The target is the LpdD-like chaperone-like domain-containing protein from Bilophila.

Target sequence: MIGDATLTRLVRGKEIVLNARRQGGDCLLSVTGGDAPHIGAAALCADGEIRRLDRNGHREGELAAELAERAASKLGCCVCAVCGIHFDGISRAEIASVVAAVRDMADTWLGSASHH

Starting nanobody binder, numbered sequentially along the chain: EVKLVESGGGLVQPGGSLRLSCAASGGDGIVARMGWYRQTPGKQRDLVADIGYSGSTNYGDSVKGRFTISRDNTKNTVYLQMNSLKPEDTAVYYCARFRLYQRPGGRPEPAYWGQGTQVTVSS

Here is the predicted structure of the unmutated complex.
Amino acid sequence: MIGDATLTRLVRGKEIVLNARRQGGDCLLSVTGGDAPHIGAAALCADGEIRRLDRNGHREGELAAELAERAASKLGCCVCAVCGIHFDGISRAEIASVVAAVRDMADTWLGSASHH
Amino acid sequence: EVKLVESGGGLVQPGGSLRLSCAASGGDGIVARMGWYRQTPGKQRDLVADIGYSGSTNYGDSVKGRFTISRDNTKNTVYLQMNSLKPEDTAVYYCARFRLYQRPGGRPEPAYWGQGTQVTVSS
């Protein structure tokens, strides 16, 4: 059973934290970190559709939508994902590292049921 | 509420190609997983291909290597490129969108269907 989790990765010496919390049969995901953790985008995957709201940028909204869809597909439930990661002066290569770290945490969390 | 509009079917010779499109409209979100099924008379609808929001795909065994599914999330549209068509590919092709299972480890199943488009592969 995939349940609550908190996972952490380091990028540029700063933490990026994935937090998953079950809300009944549904799930809330939070991914935040860097120099200034915040709320940058949210995505809801429910009833076979993704609805998202972007505050700050295309990448956070795409990442939120990706995580919501992956988790909803795996868990068979509604998932709301909120992403807010900020680094001062971040390069495109470093953005790729952030995305890779987040995806790795999601892989670890969603794969935990297959190790039980 | 979400409507699926299919296009691109038709008559083609063996070895030919067709490209199917399916646009989803009427909802206020982007469809999470969409795909194509096909049906010949008297048989169940069989999976051809499906694709999720992030690009993950599944293909039916008989079409692997010949068909490619893709999507454009800005248009809420999926495409099926069908190459090296064979007479056995003759069928009505249905666009479908999926609902999610409620149990852990469940798979998405198709829940809503388009009207179908005929693909005929014949000399």
């Amino acid at each position: 059973m995939i349940g609550d989790a908190t996972l952490t990765r380091l990028v540029r010496g700063k933490e990026i934290v994935l937090n998953a919390r079950r809300q009944g049969g549904d799930c809330l995901l939070s991914v935040t970190g860097g120099d200034a953790p915040h709320i940058g985008a949210a995505a809801l995957c429910a009833d076979g559709e993704i609805r998202r709201l972007d505050r700050n940028g295309h990448r956070e909204g795409e990442l939120a939508a990706e995580l919501a869809e992956r988790a909803a597909s795996k868990l068979g439930c509604c998932v709301c994902a909120v992403c807010g990661i900020h680094f001062d002066g971040i390069s495109r290569a470093e953005i790729a590292s952030v995305v890779a770290a987040v995806r790795d945490m999601a892989d670890t969390w969603l794969g935990s049921a297959s190790h039980h | 509420e979400v409507k699926l509009v299919e296009s691109g079917g038709g008559l083609v010779q063996p070895g030919g190609s067709l490209r199917l499109s399916c646009a989803a409209s009427g909802g206020d979100g982007i469809v999470a997983r969409m795909g194509w099924y096909r049906q010949t008379p008297g048989k169940q609808r069989d999976l051809v291909a499906d694709i999720g929001y992030s690009g993950s795909t599944n293909y039916g065994d008989s079409v692997k290597g010949r068909f490619t599914i893709s999507r454009d999330n800005t248009k809420n549209t999926v495409y099926l490129q069908m190459n090296s068509l064979k007479p056995e590919d003759t069928a009505v092709y249905y666009c479908a969108r999926f609902r999610l299972y409620q149990r852990p480890g469940g798979r998405p199943e198709p829940a809503y269907w388009g009207q179908g488009t005929q693909v005929t592969v014949s000399s």

All structures and binding outcomes described here are computed, not measured.

The first trial makes the edit R97Q in CDR3, where the arginine donates a hydrogen bond to the backbone of target D47. With R97Q, the predicted affinity of the binder for the target falls sharply. The variant cannot be placed reliably, so its contacts are unknown. Target D47 and E49 make this region acidic, which suggests that it suits a positive charge better than a neutral amide. The starting design remains the incumbent.

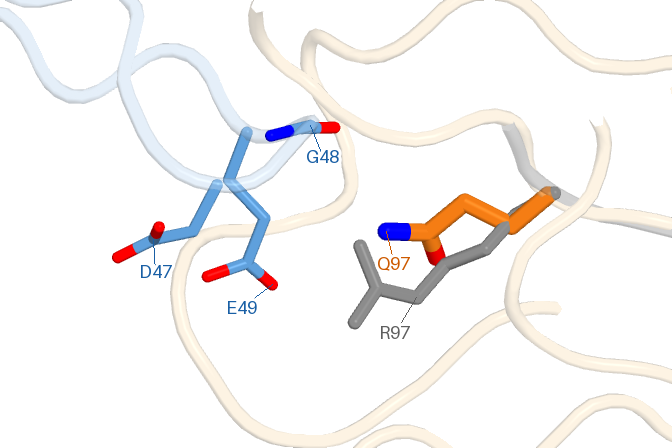
R97Q on the earlier pose near target D47, G48 and E49, with the old side chain gray, the new one orange and target residues blue. Here and below, any dashes link polar atoms that lie close in one sampled model; the description keeps to bonds found in a majority of the models.

The next trial, Y53K, replaces a CDR2 tyrosine that lies against target I50, A65 and E69 and hydrogen bonds to target R52 and E62. With Y53K introduced, computed affinity drops steeply, and no dependable binding geometry emerges. Lysine might complement the nearby glutamates, but its flexible chain probably cannot substitute for a flat ring lying between the target's strand and helix.

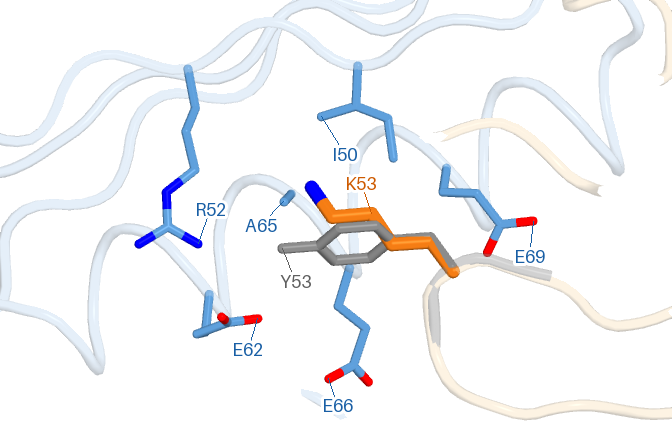
Y53K on the earlier pose, among target I50, R52, E62, A65, E66 and E69.

G52S adds a small polar side chain in CDR2, where the glycine only grazes target E69. The G52S mutant looks like an improvement in predicted binding and becomes the incumbent. Serine itself makes little contact, but the backbones of binder Y53 and S54 now hydrogen bond to target E69, replacing the bond from the S54 side chain. Binder Y101 also gains contact with target A46. The benefit may be indirect, with serine restricting a loop that glycine leaves flexible.

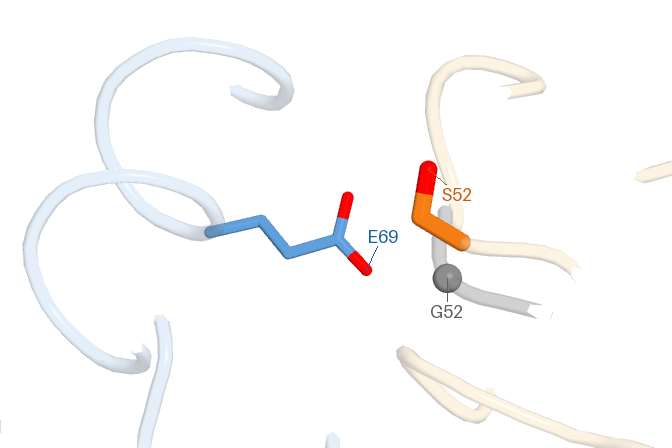
G52S beside target E69.

Y101H alters a CDR3 tyrosine that hydrogen bonds to the backbone of target C45 and rests against target A46, D47, C77 and C78. Predicted binding after Y101H is essentially unchanged, and the incumbent stays. Histidine merely brushes target G76, while binder R97 gains a salt bridge to target E49. Either that bridge compensates, or the tyrosine's contacts contribute less than their extent suggests.

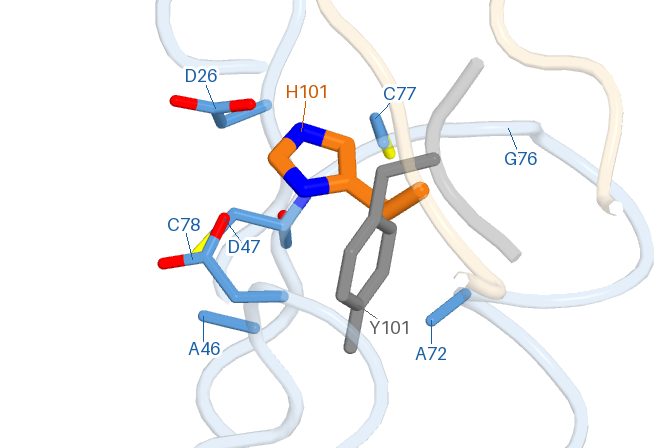
Y101H with target A46, D47, G76, C77 and C78.

I30W+Y101W changes that same tyrosine along with a CDR1 isoleucine whose backbone pairs with that of target I50. With both edits, modelled affinity falls sharply, and the complex has no reliable arrangement. A bulky indole could disturb the backbone pairing or crowd the target loops near CDR3, but the two effects cannot be separated.

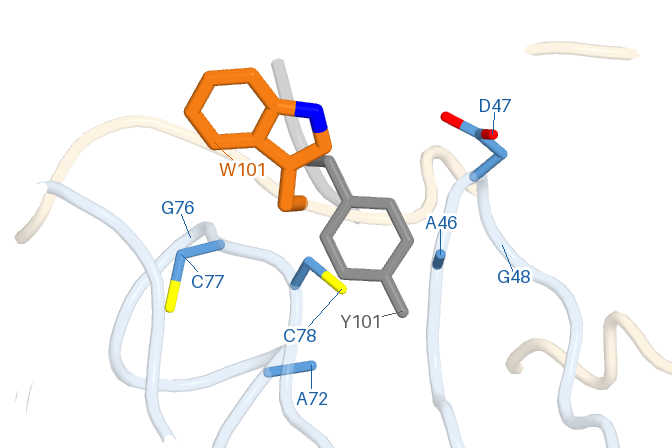
Y101W on the earlier pose, near target A46, D47, G76, C77 and C78.

A32Q lengthens a CDR1 residue that forms a main-chain hydrogen bond with target G48 and sits against target I50 and E69. With A32Q introduced, expected affinity is far lower. The new contacts are uncertain, but backbone pairing holds the chains close here, and a space that fits a methyl group probably cannot take glutamine.

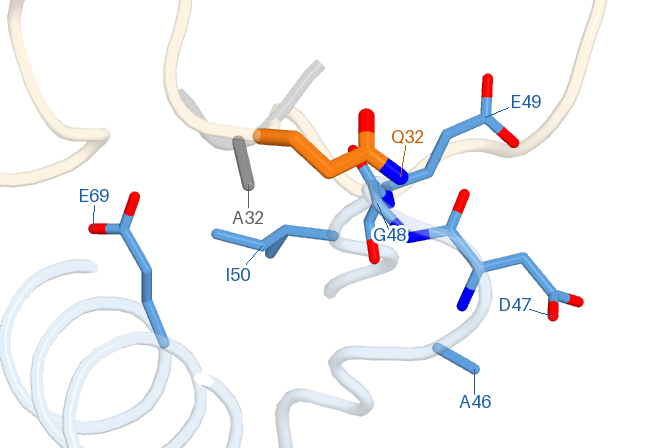
A32Q on the earlier pose, facing target G48, E49, I50 and E69.

Y101F removes the hydroxyl through which binder Y101 bonds to the backbone of target C45, keeping the ring that meets target A46, D47, C77 and C78. The Y101F mutant looks like a large step backward in the prediction, with no trustworthy placement. The lost bond alone is an unlikely cause, since histidine also lacks it. A wholly nonpolar aromatic ring may suit this site poorly, though the contacts do not settle the matter.

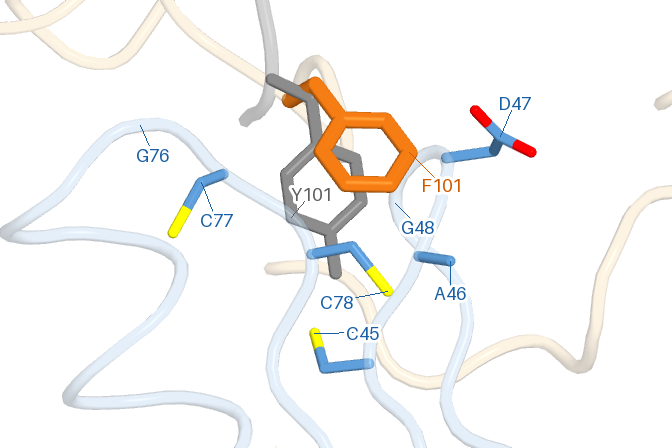
Y101F on the earlier pose, near target C45, A46, D47, C77 and C78.

Y101R exchanges the same tyrosine, which lies against the target around D47 and C77, for a long cation. Computed binding after Y101R is about the same, and the edit is not kept. Arginine makes only glancing contact with target S73, K74 and G76, again suggesting that the tyrosine's interactions are dispensable.

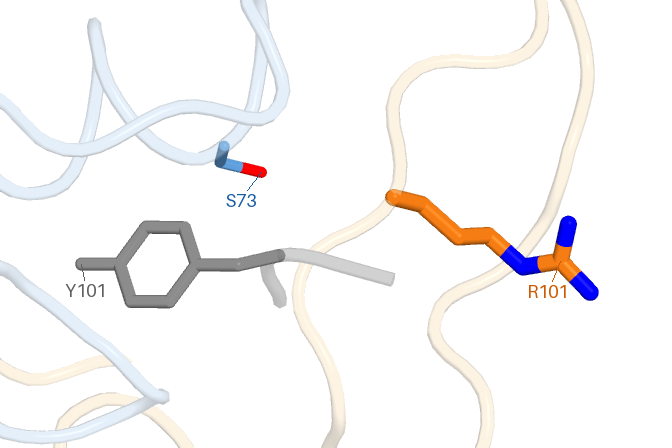
Y101R near target S73, with the old binder laid onto the new pose.

G29R+Y53N edits a CDR1 glycine that skims target E49, I50 and R51, and the CDR2 tyrosine that covers target I50 and A65 and bonds to target R52, E62 and E69. With this pair, predicted affinity falls steeply, leaving the interface undefined. Asparagine is probably too short to replace the ring, and arginine may not fit in place of glycine, but either edit could be responsible.

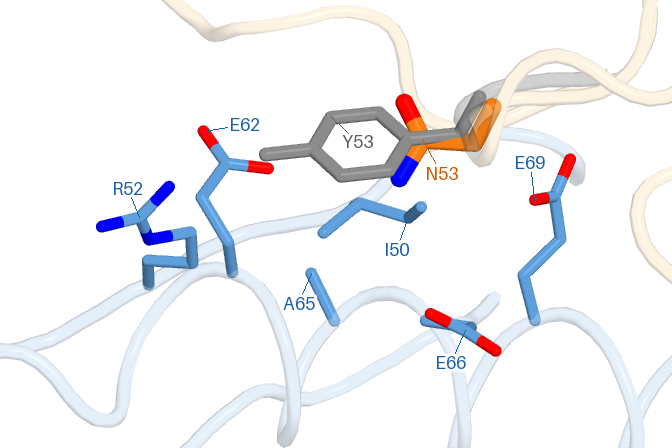
Y53N on the earlier pose, among target I50, R52, E62, A65 and E69.

D28E+Y53P changes the same tyrosine and a CDR1 aspartate that forms a salt bridge with target R51 while lying near the like-charged target E49. With these edits introduced, modelled affinity is much reduced, and no credible complex results. Glutamate preserves the charge, whereas proline removes both the aromatic ring and the backbone NH. Y53P is thus the likelier cause, although this trial does not isolate it.

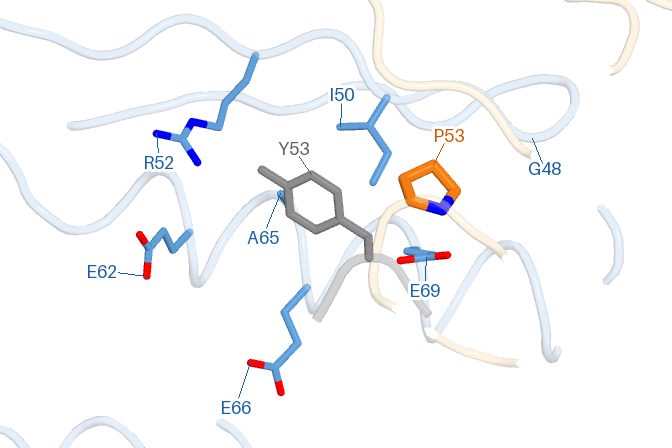
Y53P with target I50, R52, E62, A65 and E69.

R103N replaces a CDR3 arginine that has no persistent contact with the target. The R103N mutant looks neutral in predicted binding and is not carried forward. Asparagine is similarly unengaged, while binder A32 loses contact with target I50, and binder Y101 with target A46 and C77. The side chain at 103 appears to contribute little.

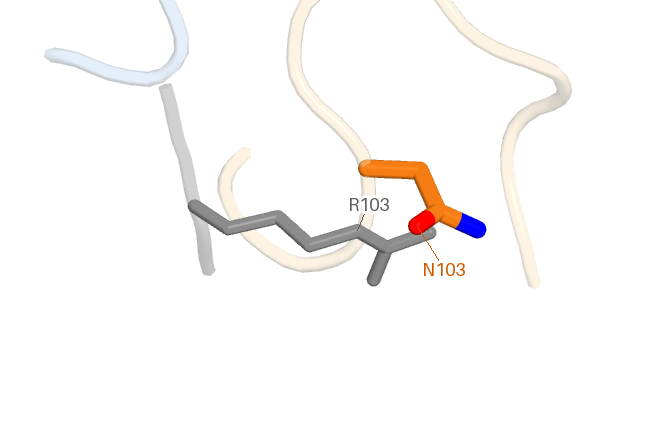
R103N, with the old binder laid onto the new pose and no target residue close enough to draw.

Y53W enlarges the CDR2 ring that rests on target I50 and A65 and whose hydroxyl reaches target R52 and E62. Predicted binding after Y53W is greatly reduced, and the variant's position on the target is uncertain. Aromatic character alone seems insufficient, and the site may require the size of tyrosine, its hydroxyl, or both.

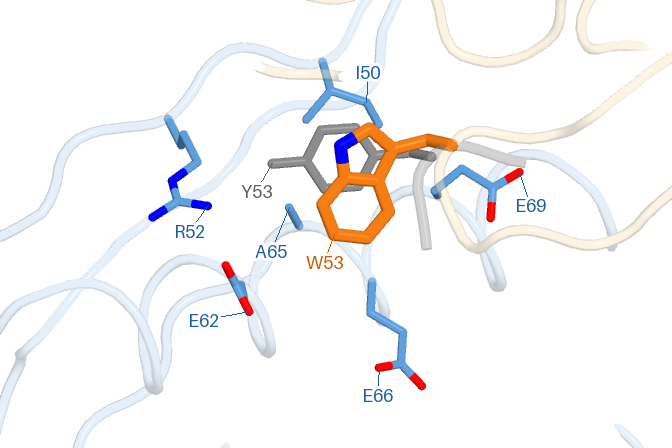
Y53W among target I50, R52, E62, A65, E66 and E69.

V31I+R97K alters residues with only marginal contacts in the incumbent: V31 in CDR1 with target G48 and E49, and R97 in CDR3 with target D47. With V31I+R97K, computed affinity rises, and this variant becomes the incumbent. Binder I31 stays peripheral, but K97 hydrogen bonds to the backbone of target D47, lies against target G48 and forms a salt bridge with target E49. In CDR2, the S54 side chain regains its bond to target E69 as the backbone bonds to that residue disappear. Lysine plausibly places its charge better than arginine, though neither edit is tested alone.

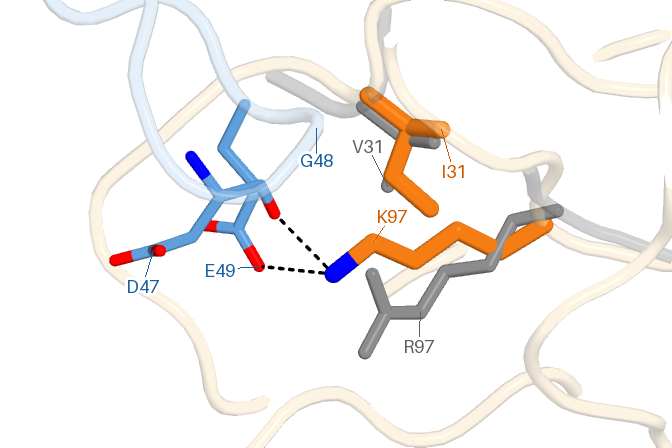
V31I+R97K beside target D47, G48 and E49.

D28E+A32Y changes the binder aspartate paired with target R51 and the alanine now tucked against target G48 and I50. With both introduced, expected affinity drops sharply, and the contacts cannot be assigned. Crowding by tyrosine would agree with the A32Q result, but a cost from D28E is not excluded.

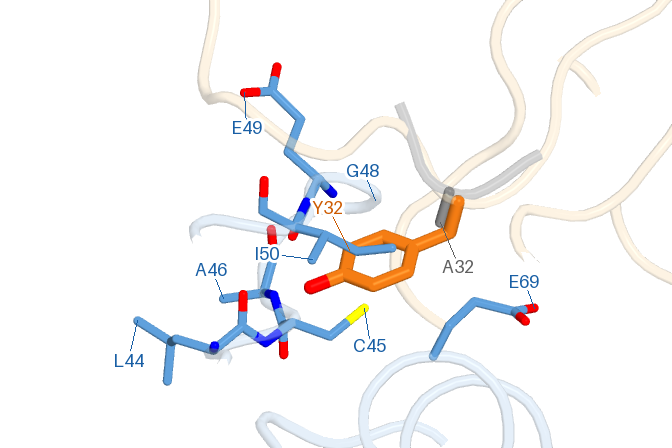
A32Y on the earlier pose, near target C45, G48, I50 and E69.

I31T+A32V edits that alanine again, together with the adjacent isoleucine that lightly touches target G48 and E49. The I31T+A32V mutant looks like a step backward in predicted affinity. Binder V32 keeps the alanine's contacts and also reaches target E49 and E69. The backbones of binder I30 and T31 bond to target E49, and CDR2 gains bonds to target E69. These added contacts do not explain the decline, which might reflect strain around valine or the polarity of threonine.

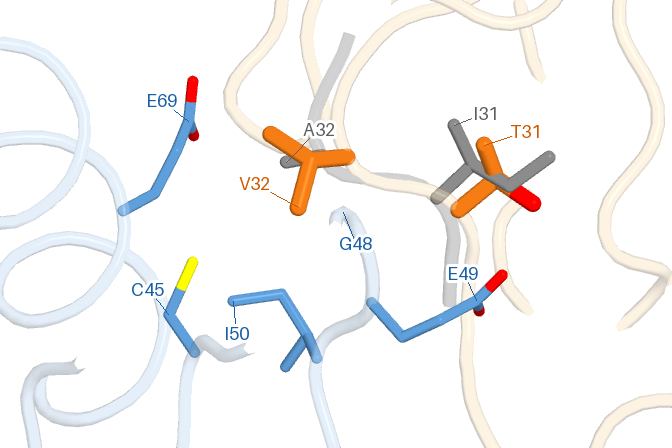
I31T+A32V with target C45, G48, E49, I50 and E69.

S54K replaces a CDR2 serine that touches E66 and hydrogen bonds to E69 on the target helix. Modelled binding after S54K is reduced. Lysine still meets target E66 but loses the bond to E69 and forms no salt bridge. New contacts from binder A32 and the Y53 backbone to target E69 do not make up the difference. A short, well-placed donor seems more useful here than a mobile positive charge.

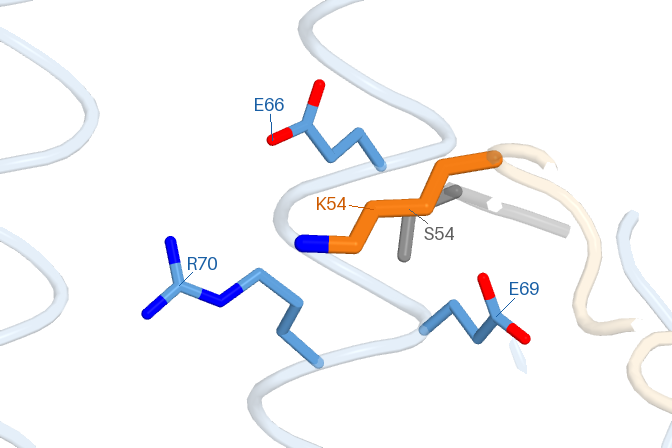
S54K beside target E66, E69 and R70.

G29V puts a branched side chain where CDR1 passes lightly over target E49, I50 and R51. With G29V, predicted affinity falls steeply, and no reliable complex is obtained. Glycine may permit a close approach or a backbone conformation that lets binder I30 pair with the target strand.

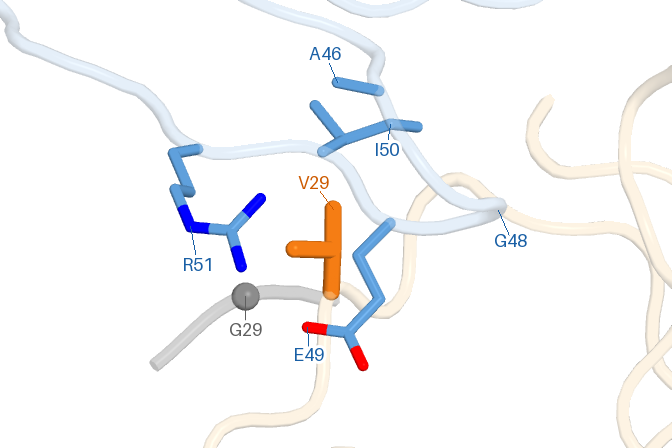
G29V on the earlier pose, near target E49, I50 and R51.

A32F changes only the binder alanine that bonds to the backbone of target G48 and nestles against target I50. With A32F introduced, computed affinity is far lower, and the binding geometry is doubtful. Because polar glutamine and nonpolar phenylalanine both fare badly, size is the likely constraint.

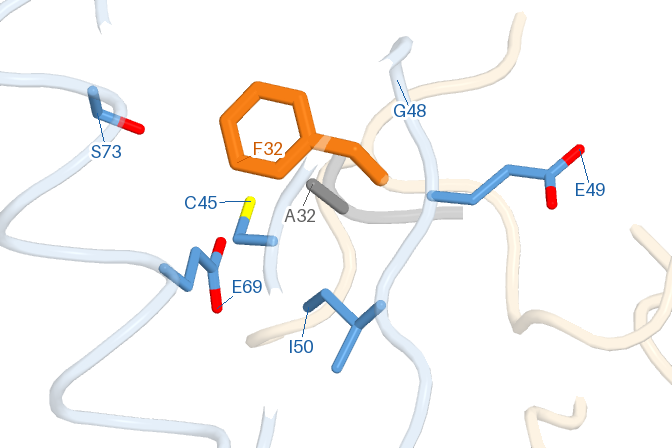
A32F among target C45, G48, I50, E69 and S73.

Y101P replaces the CDR3 tyrosine, which in the present incumbent leans on target G76. The Y101P mutant looks like a large improvement in predicted binding and becomes the incumbent. Proline only grazes target S73, G76 and C77. Elsewhere, binder P104 settles against target L75, binder K97 adds packing with target E49, and the binder S54 backbone bonds to target E69, while binder L100 loses contact with target A72. Proline probably acts by constraining CDR3 in a shape that positions other residues well.

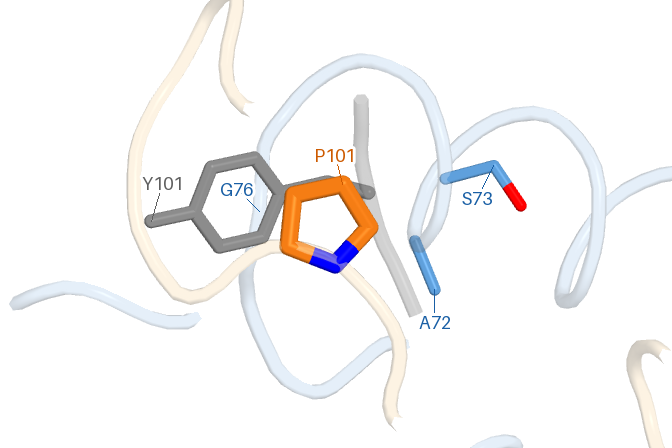
Y101P near target A72, S73 and G76.

The best design overall carries V31I+G52S+R97K+Y101P. Its interface is modelled with confidence, and it is predicted to bind far better than the starting design.

Final sequence: EVKLVESGGGLVQPGGSLRLSCAASGGDGIIARMGWYRQTPGKQRDLVADISYSGSTNYGDSVKGRFTISRDNTKNTVYLQMNSLKPEDTAVYYCAKFRLPQRPGGRPEPAYWGQGTQVTVSS

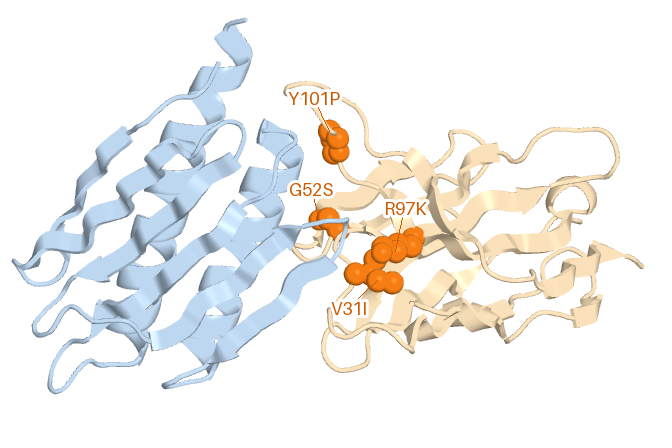
The final complex, with the target pale blue, the binder pale orange and side chains that differ from the start as orange spheres.

The predictions favor a binder that pairs CDR1 with the target backbone from G48 to I50. Binder I30 and A32 supply the main-chain hydrogen bonds, and D28 adds a salt bridge to target R51. This close approach appears to need glycine at binder position 29 and alanine at 32, as every variant with a larger residue at either fares worse.

Against the target helix, the favored CDR2 has serine at 52, tyrosine at 53 and a short hydrogen bond donor, serine, at 54 for target E69. In the final model, binder Y53 lies against target I50, A65, E66 and E69 without its earlier side-chain hydrogen bonds, suggesting that its shape matters. Tryptophan at 53 is best avoided, as is lysine at 53 or 54, despite the acidic surface.

In CDR3, the predictions favor a positive charge at 97, with lysine, introduced alongside I31, reaching the target D47 backbone and E49. They prefer proline at 101, apparently for loop shape, and disfavor phenylalanine and possibly tryptophan there. With that proline in place, the nonpolar binder residues L100 and P104 rest on target G48 and L75, respectively.